Engineer: The target is a pentapeptide repeat-containing protein from Winogradskyella: MVVFIDIKIEETHFNSCKLIDTDFTDAQAKKVVFKDCNLQDVIFSNTNLEQADFLSAYNFNITLSSNHLKKAVFSLDNLSGLLKSKGIMIKS

The starting design is an 87-residue minibinder: PRFLEFVSEALRELGVSEVRLLANPEQPENRGKHWVVVARIRGREVGLGFSVEEVDDALGERGSPAAAEELARLARERARRQLARAQ

The two are predicted to dock like this:
């Protein structure tokens, strides 16, 4: 577990980073970019992700009600990462 | 000296064993406003962020010894905060 709690990383670009098992609880990450990043087991709780770019990120699980996601960007291919906590099954 | 060596030295008294770079705002593909590192301290890994401005003030072409000393103090403070929250 890597701890990034309460960190300020606004507008930071992470490119092809392995952020597996990382905790961003309470982080200020407005306009952050996760380009081609593996976000498996990453914790986003009370995280400011306004305008964050998740377009090419993968393996994330982000709870909508506990994070600030206004204008955040996702692809149709990874939208399920916003629904994983609901236990629904998504088929194509 | 590289930013990673600076951070390693600043965190030496905390028992740092390794510092890895995650975001380098000077690389074209990583355009951003922060240097982001992971420091391994006594078996725990903590993330630290430093703005481009504070790093330039300390270590840039016109950096000063006073700004570098302040950045080192801030690095220790931020690392201690992360270690306390990792309990």
């Amino acid at each position: 577990m890597v701890v990034f709690i309460d960190i300020k990383i606004e507008e930071t670009h992470f490119n092809s980073c392995k952020l597996i098992d990382t905790d961003f609880t309470d982080a200020q990450a407005k306009k952050v970019v996760f380009k081609d990043c593996n976000l498996q087991d990453v914790i986003f709780s009370n995280t400011n992700l306004e305008q964050a770019d998740f377009l090419s990120a993968y393996n994330f699980n982000i709870t909508l009600s506990s994070n600030h996601l206004k204008k955040a960007v996702f692809s149709l291919d990874n939208l399920s990462g916003l629904l994983k906590s609901k236990g629904i099954m998504i088929k194509s | 000296p590289r930013f990673l060596e600076f951070v390693s030295e600043a965190l030496r008294e905390l028992g740092v064993s390794e510092v890895r770079l995650l975001a380098n705002p000077e690389q074209p593909e990583n355009r951003g406003k922060h240097w982001v590192v992971v420091a391994r301290i006594r078996g725990r890994e903590v993330g630290l962020g430093f703005s481009v401005e504070e790093v330039d003030d300390a270590l840039g072409e016109r950096g000063s010894p006073a700004a570098a000393e302040e950045l080192a103090r801030l690095a220790r403070e931020r690392a201690r905060r992360q270690l306390a929250r990792a309990q």

Where do they meet?

Analyst: Mainly along the target's N-terminal loop and the strand from His13 to Asn15. Binder Glu45 and Gly47 pair backbones with target Val3, while binder Leu22, Ala23, Val36 and Val38 cover target Val2, Phe4 and Phe14. Binder His34 hydrogen bonds further along the loop, and the binder's third helix forms salt bridges with target Asp6. Nothing here is measured in a lab: the structures are predicted, and each effect is judged by how a model rates the interface.

Engineer: What does Gly47Tyr do, in the binder's third strand?

Analyst: Computed binding goes down sharply. Glycine pairs with the backbone of target Val3, whereas with tyrosine the model cannot place the binder reliably. A ring probably has no room where the backbones come so close. The starting design remains the incumbent, the best so far.

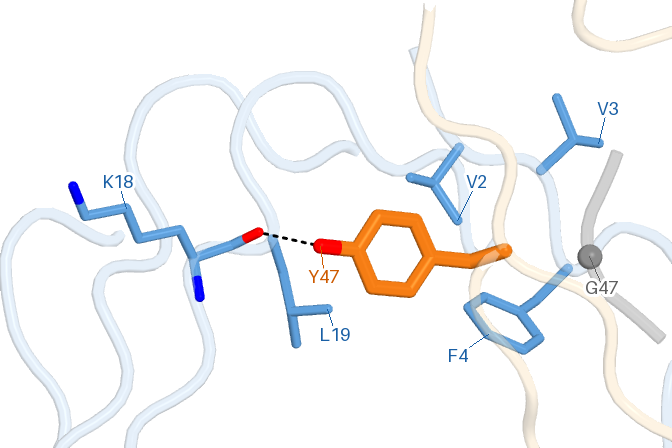
Gly47Tyr near target Val2, Val3 and Phe4, with the old side chain gray, the new one orange and target residues blue. Only one of the repeated predictions is pictured each time, with dashes for its possible hydrogen bonds; the text goes by what most predictions agree on, which may be fewer bonds.

Engineer: And Val46Ile, next door?

Analyst: It ranks about the same and is not kept. Either side chain only grazes target Val2 and Val3, so the extra carbon seems to find little to bury.

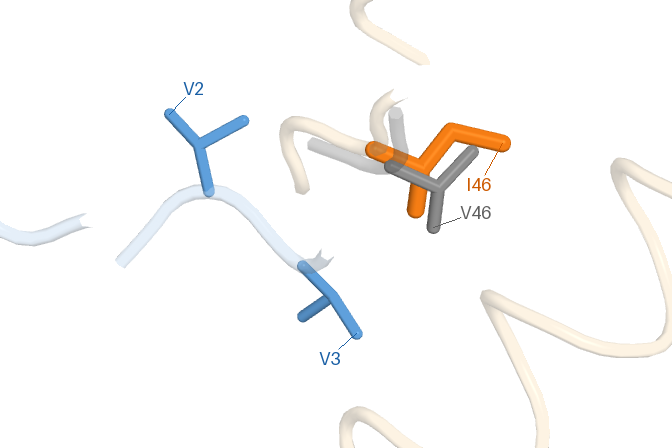
Val46Ile beside target Val2 and Val3.

Engineer: How does Arg31Glu fare, in a binder loop?

Analyst: This mutant is more likely to bind, by the model, and becomes the incumbent. Arginine hydrogen bonds to target His13 through its backbone. Glutamate hardly meets that residue, but binder Asn30 gains a hydrogen bond to its backbone. The benefit may come from the loop settling differently.

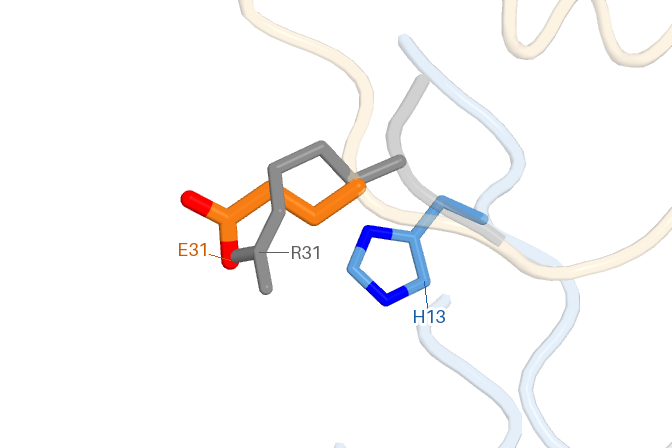
Arg31Glu beside target His13.

Engineer: What about Arg20Asn/Leu22Ala, in the first strand?

Analyst: The pair ranks worse and is dropped. Position 20 loses a faint contact with target Val2. Leucine lies against target Phe4 and Phe14, while alanine reaches only Phe14. Thinner hydrophobic cover is a plausible cause, despite new packing of binder Asn30 on target His13, but the edits are not separated.

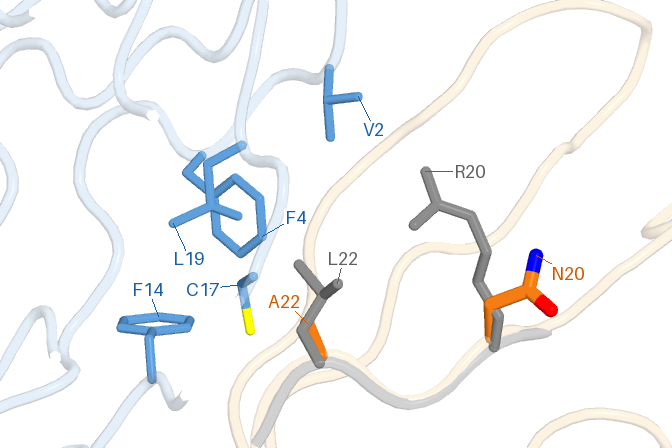
Arg20Asn/Leu22Ala with target Val2, Phe4 and Phe14.

Engineer: What happens with Gly49Ala, in the third strand?

Analyst: Computed binding goes up, and the edit joins the incumbent. Glycine scarcely reaches target Ile7, whereas alanine rests against it. The methyl group probably fills a small hydrophobic gap.

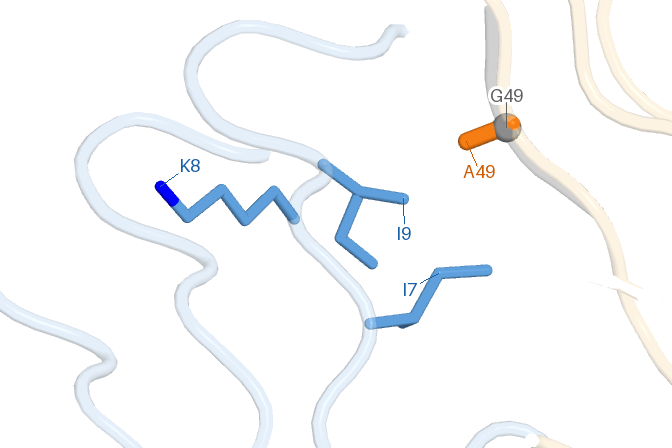
Gly49Ala with target Ile7, Lys8 and Ile9.

Engineer: Back in the loop, what does Asn30Leu do?

Analyst: It makes binding less likely, by the model, so asparagine stays. Its amide hydrogen bonds to the backbone of target His13. Leucine is similar in size but has no polar group, and only brushes target His13 and Asn15, which suggests that the bond matters.

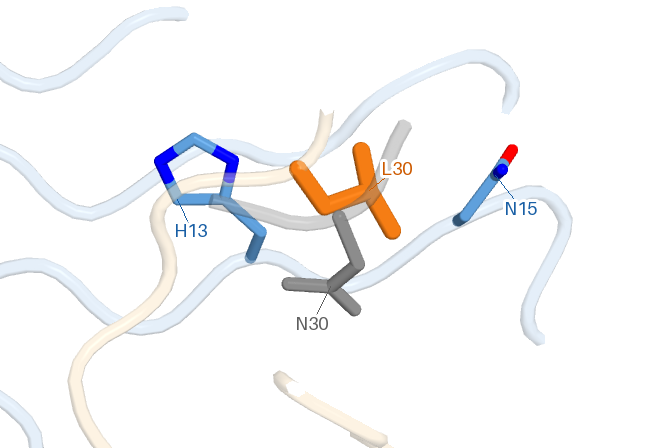
Asn30Leu near target His13 and Asn15.

Engineer: And Ala23Phe, in the first strand?

Analyst: That ranks far worse than the incumbent. Alanine sits against target Phe14, and phenylalanine spreads to target Thr12 and His13 as well. Binder Glu31 gains bonds and packing with that histidine, but binder Asn30 loses its bond there. Binder Leu22 also leaves target Phe14, and binder Lys33 loses the incumbent's backbone pairing with target Glu11. The ring appears to push its neighbours out of position.

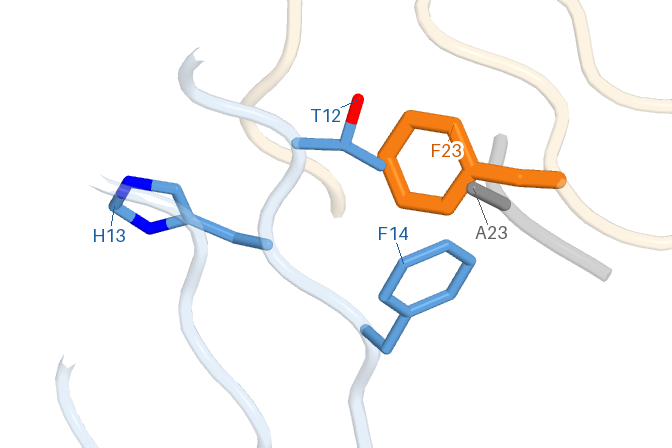
Ala23Phe with target Thr12, His13 and Phe14.

Engineer: How does Glu31Asp/Ala49Gly compare?

Analyst: Computed binding falls, and neither edit is kept. Aspartate hydrogen bonds to target His13, which glutamate only skims, but glycine gives up the packing on target Ile7. Since that undoes an edit that helps on its own, it is the likelier cause. The aspartate's own effect is unknown.

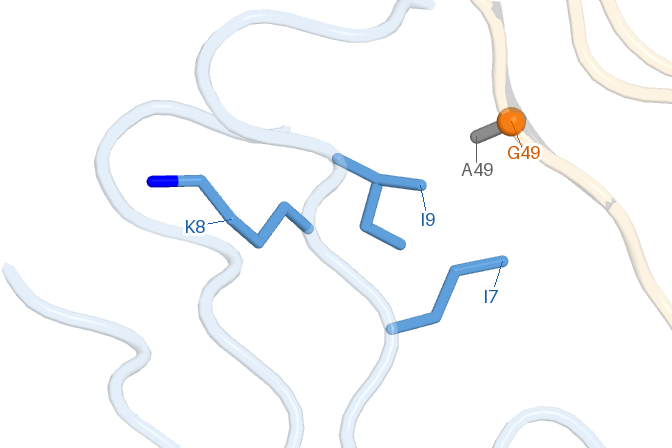
Ala49Gly with target Ile7, Lys8 and Ile9.

Engineer: What about Ala23Val?

Analyst: It ranks worse, so alanine stays. Valine extends beyond target Phe14 to Thr12 and His13, binder Leu22 picks up target Cys17 and Leu19, and binder Glu29 meets target Asn15. Yet binder Asn30 again loses its bond to the target backbone. Both larger residues add contacts and rank lower, suggesting that this spot suits a small side chain.

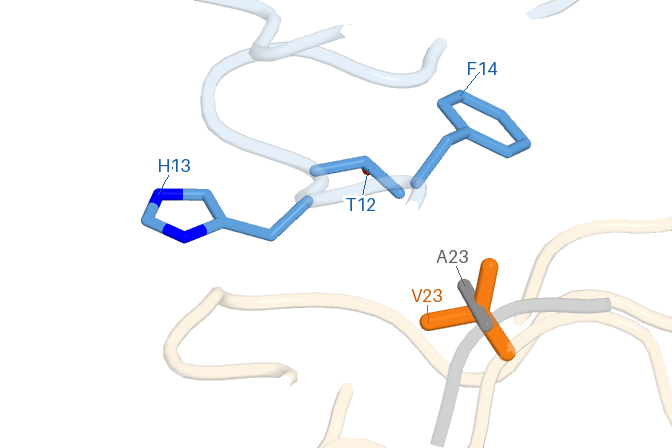
Ala23Val with target Thr12, His13 and Phe14.

Engineer: What comes of Glu45Asp, in the third strand?

Analyst: Computed binding is essentially unchanged, and the incumbent stands. Both residues lie against target Val2 and pair backbones with target Val3, an arrangement that apparently tolerates a shorter side chain.

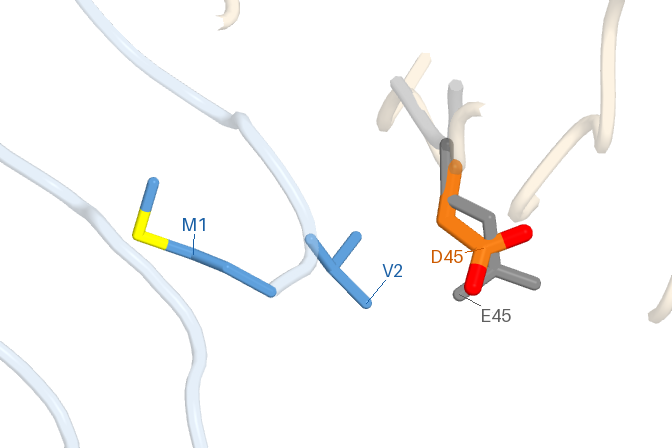
Glu45Asp beside target Met1 and Val2.

Engineer: And His34Tyr/Ala49Ser, in the second and third strands?

Analyst: By the model, this mutant is less likely to bind, and it is set aside. Histidine lies along target Ile9, Glu10 and Thr12, hydrogen bonding to Thr12 and the Glu10 backbone. Tyrosine shifts toward target Lys8, bonding to Glu10 but leaving Thr12. Serine still meets target Ile7 and adds a bond to the Lys8 backbone.

Nearby, binder Ala23 loses target Phe14, while binder Asn30 and Lys33 trade their bonds to the target backbone for packing and a salt bridge, respectively. That rearrangement may be the cost, though neither edit can be singled out.

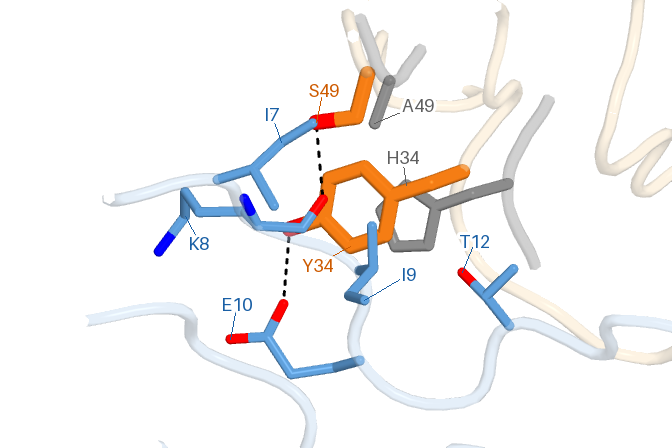
His34Tyr/Ala49Ser with target Ile7 through Glu10 and Thr12.

Engineer: Where does Asn30Asp/Val46Ile land?

Analyst: About level with the incumbent, which stays. Aspartate replaces the bond to target His13's backbone with another hydrogen bond and packing on that residue. Isoleucine remains at the fringe of target Val2 and Val3, and binder Gln82 slips off target Phe4. Keeping a polar link may explain why this mutant holds up where Asn30Leu does not.

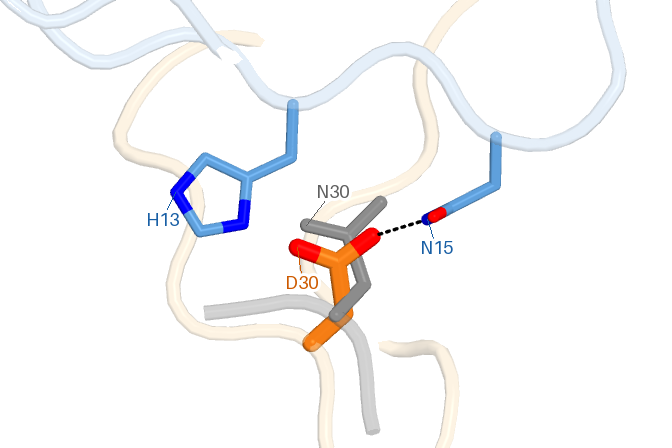
Asn30Asp near target His13 and Asn15.

Engineer: What about Val46Ile/Ala67Gly, which includes an edit in the third helix?

Analyst: Computed binding rises, and both edits enter the incumbent. The contacts do not explain it: position 46 still only grazes target Val2 and Val3, position 67 has no lasting contact either way, and binder Gln82 loses its packing on target Phe4. Val46Ile is neutral in the starting design, which hints at the glycine or the combination, but Ala67Gly never appears alone.

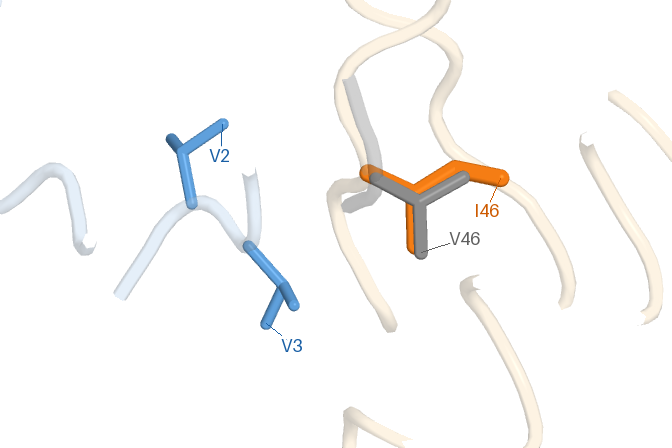
Val46Ile with target Val2 and Val3.

Engineer: How about Glu31Pro/Gln82Ile, in the loop and the third helix?

Analyst: The ranking hardly moves, so neither is carried forward. Proline sits more fully against target His13 than glutamate does. Isoleucine exchanges glutamine's hydrogen bonds to the backbone of target Val3 and Ile5 for packing on Val3. Binder Leu22 and Asn30 also gain packing, on target Phe4 and His13 respectively. Added surface contact may offset the lost bonds.

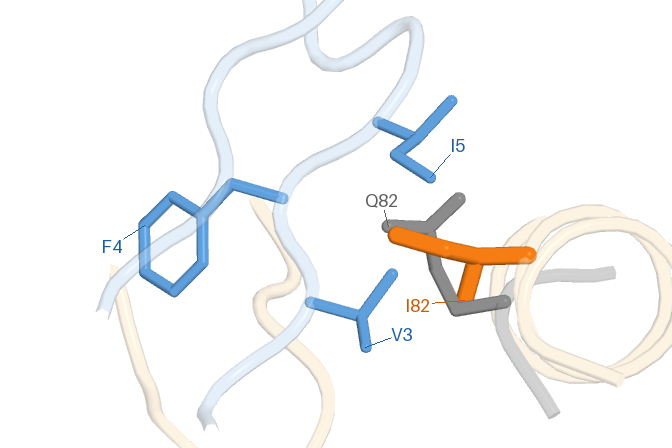
Gln82Ile with target Val3, Phe4 and Ile5.

Engineer: What does Gly32Asp/Gly47Asn do, in the loop and the third strand?

Analyst: The mutant is far less likely to bind, by the model, and is discarded. In the incumbent, Gly32 lightly touches target Glu11 and His13, and Gly47 pairs with target Val3. The mutant has no dependable predicted arrangement. Crowding at position 47 would fit the tyrosine result, but position 32 may contribute too.

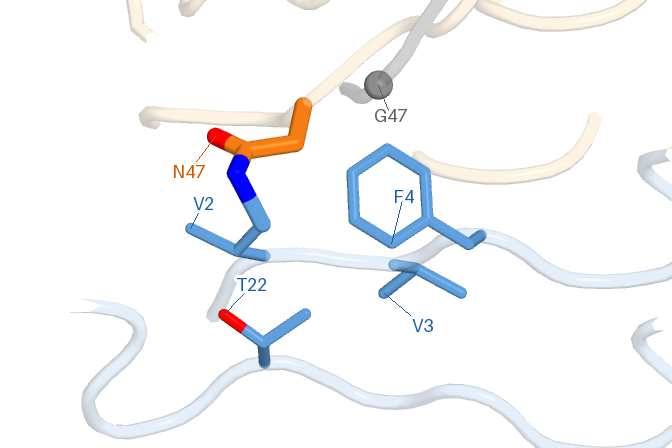
Gly47Asn near target Val2, Val3, Phe4 and Thr22.

Engineer: And Gly32Asn/Leu48Val, in the same two segments?

Analyst: Computed binding drops steeply, leaving the incumbent in place. Asparagine goes beyond glycine's light touch, lying against target His13 and bonding to its backbone, while position 48 stays marginal to target Ile7. Binder Asn30 and Gln82 gain some packing, but binder Asn30 and Lys33 lose their bonds to the target backbone, and binder Ala23 leaves target Phe14. Glycine may allow a loop shape that other residues resist, although the valine could also matter.

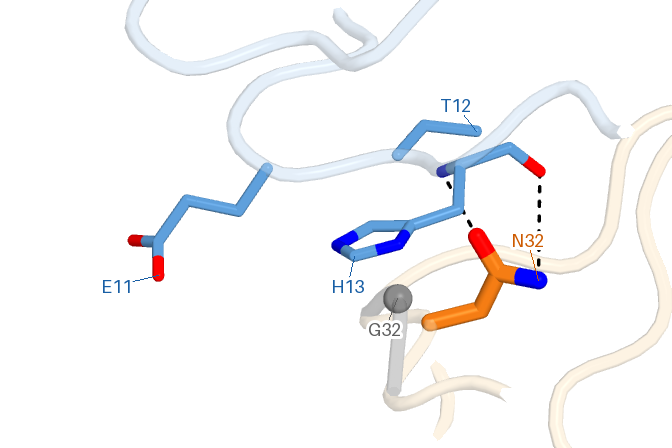
Gly32Asn with target Glu11, Thr12 and His13.

Engineer: What about Glu29Asp/Arg44Leu, also in the loop and the third strand?

Analyst: It ranks better and becomes the incumbent. Glutamate's salt bridge to target Lys35 gives way to aspartate's glancing contact with target Asn15, and neither residue at position 44 engages the target consistently. The contacts offer no clear reason for the gain, and the credit belongs to the pair.

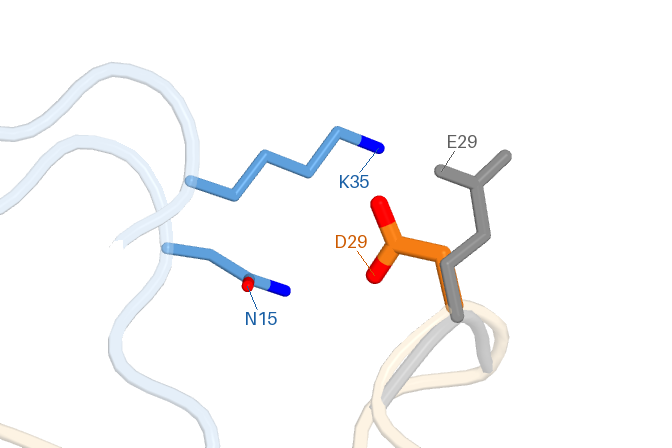
Glu29Asp with target Asn15 and Lys35.

Engineer: Which design is best overall?

Analyst: The one carrying Glu29Asp/Arg31Glu/Arg44Leu/Val46Ile/Gly49Ala/Ala67Gly. It ranks far better than the start, and its interface is predicted with confidence. Its sequence is: PRFLEFVSEALRELGVSEVRLLANPEQPDNEGKHWVVVARIRGLEIGLAFSVEEVDDALGERGSPAGAEELARLARERARRQLARAQ

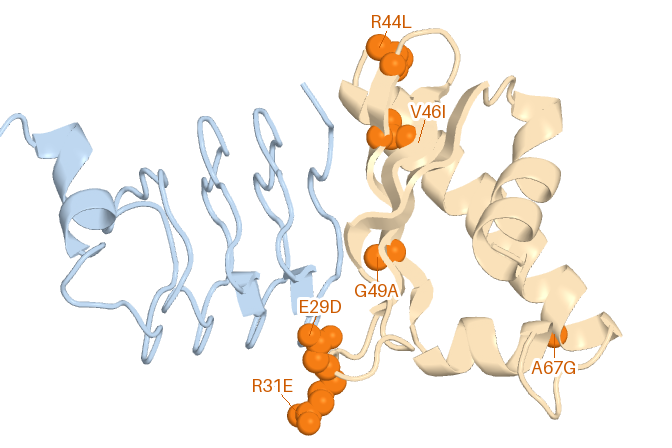
The whole final complex, with the target pale blue, the binder pale orange and side chains that differ from the start as orange spheres.

Engineer: So what does this target want from a binder?

Analyst: The predictions favor close backbone pairing backed by snug hydrophobic cover. Binder Glu45 and Gly47 pair with target Val3, and binder Lys33 with target Glu11. Position 45 accepts either acidic residue, while 47 appears to need glycine. Binder Leu22, Ala23, Val36 and Val38 cover target Val2, Phe4 and Phe14, with alanine preferred over larger residues at 23. Against target Ile7, alanine beats glycine at binder position 49.

They also favor well-placed polar groups: binder His34 for target Glu10 and Thr12, and a short hydrogen-bonding residue at binder position 30 for target His13. From the helix, binder Gln82 bonds to the target backbone, though it seems replaceable, and binder Arg85 forms a salt bridge with target Asp6. In the binder's loop, glutamate is preferred over arginine at 31.

The predictions argue against bulk at binder positions 23 and 47 and against leucine at 30. Replacing binder Leu22, Gly32 or His34 also looks risky, though that evidence comes from paired edits. Extra contacts tend not to help computed binding when they displace the loop's hydrogen bonds to the target backbone.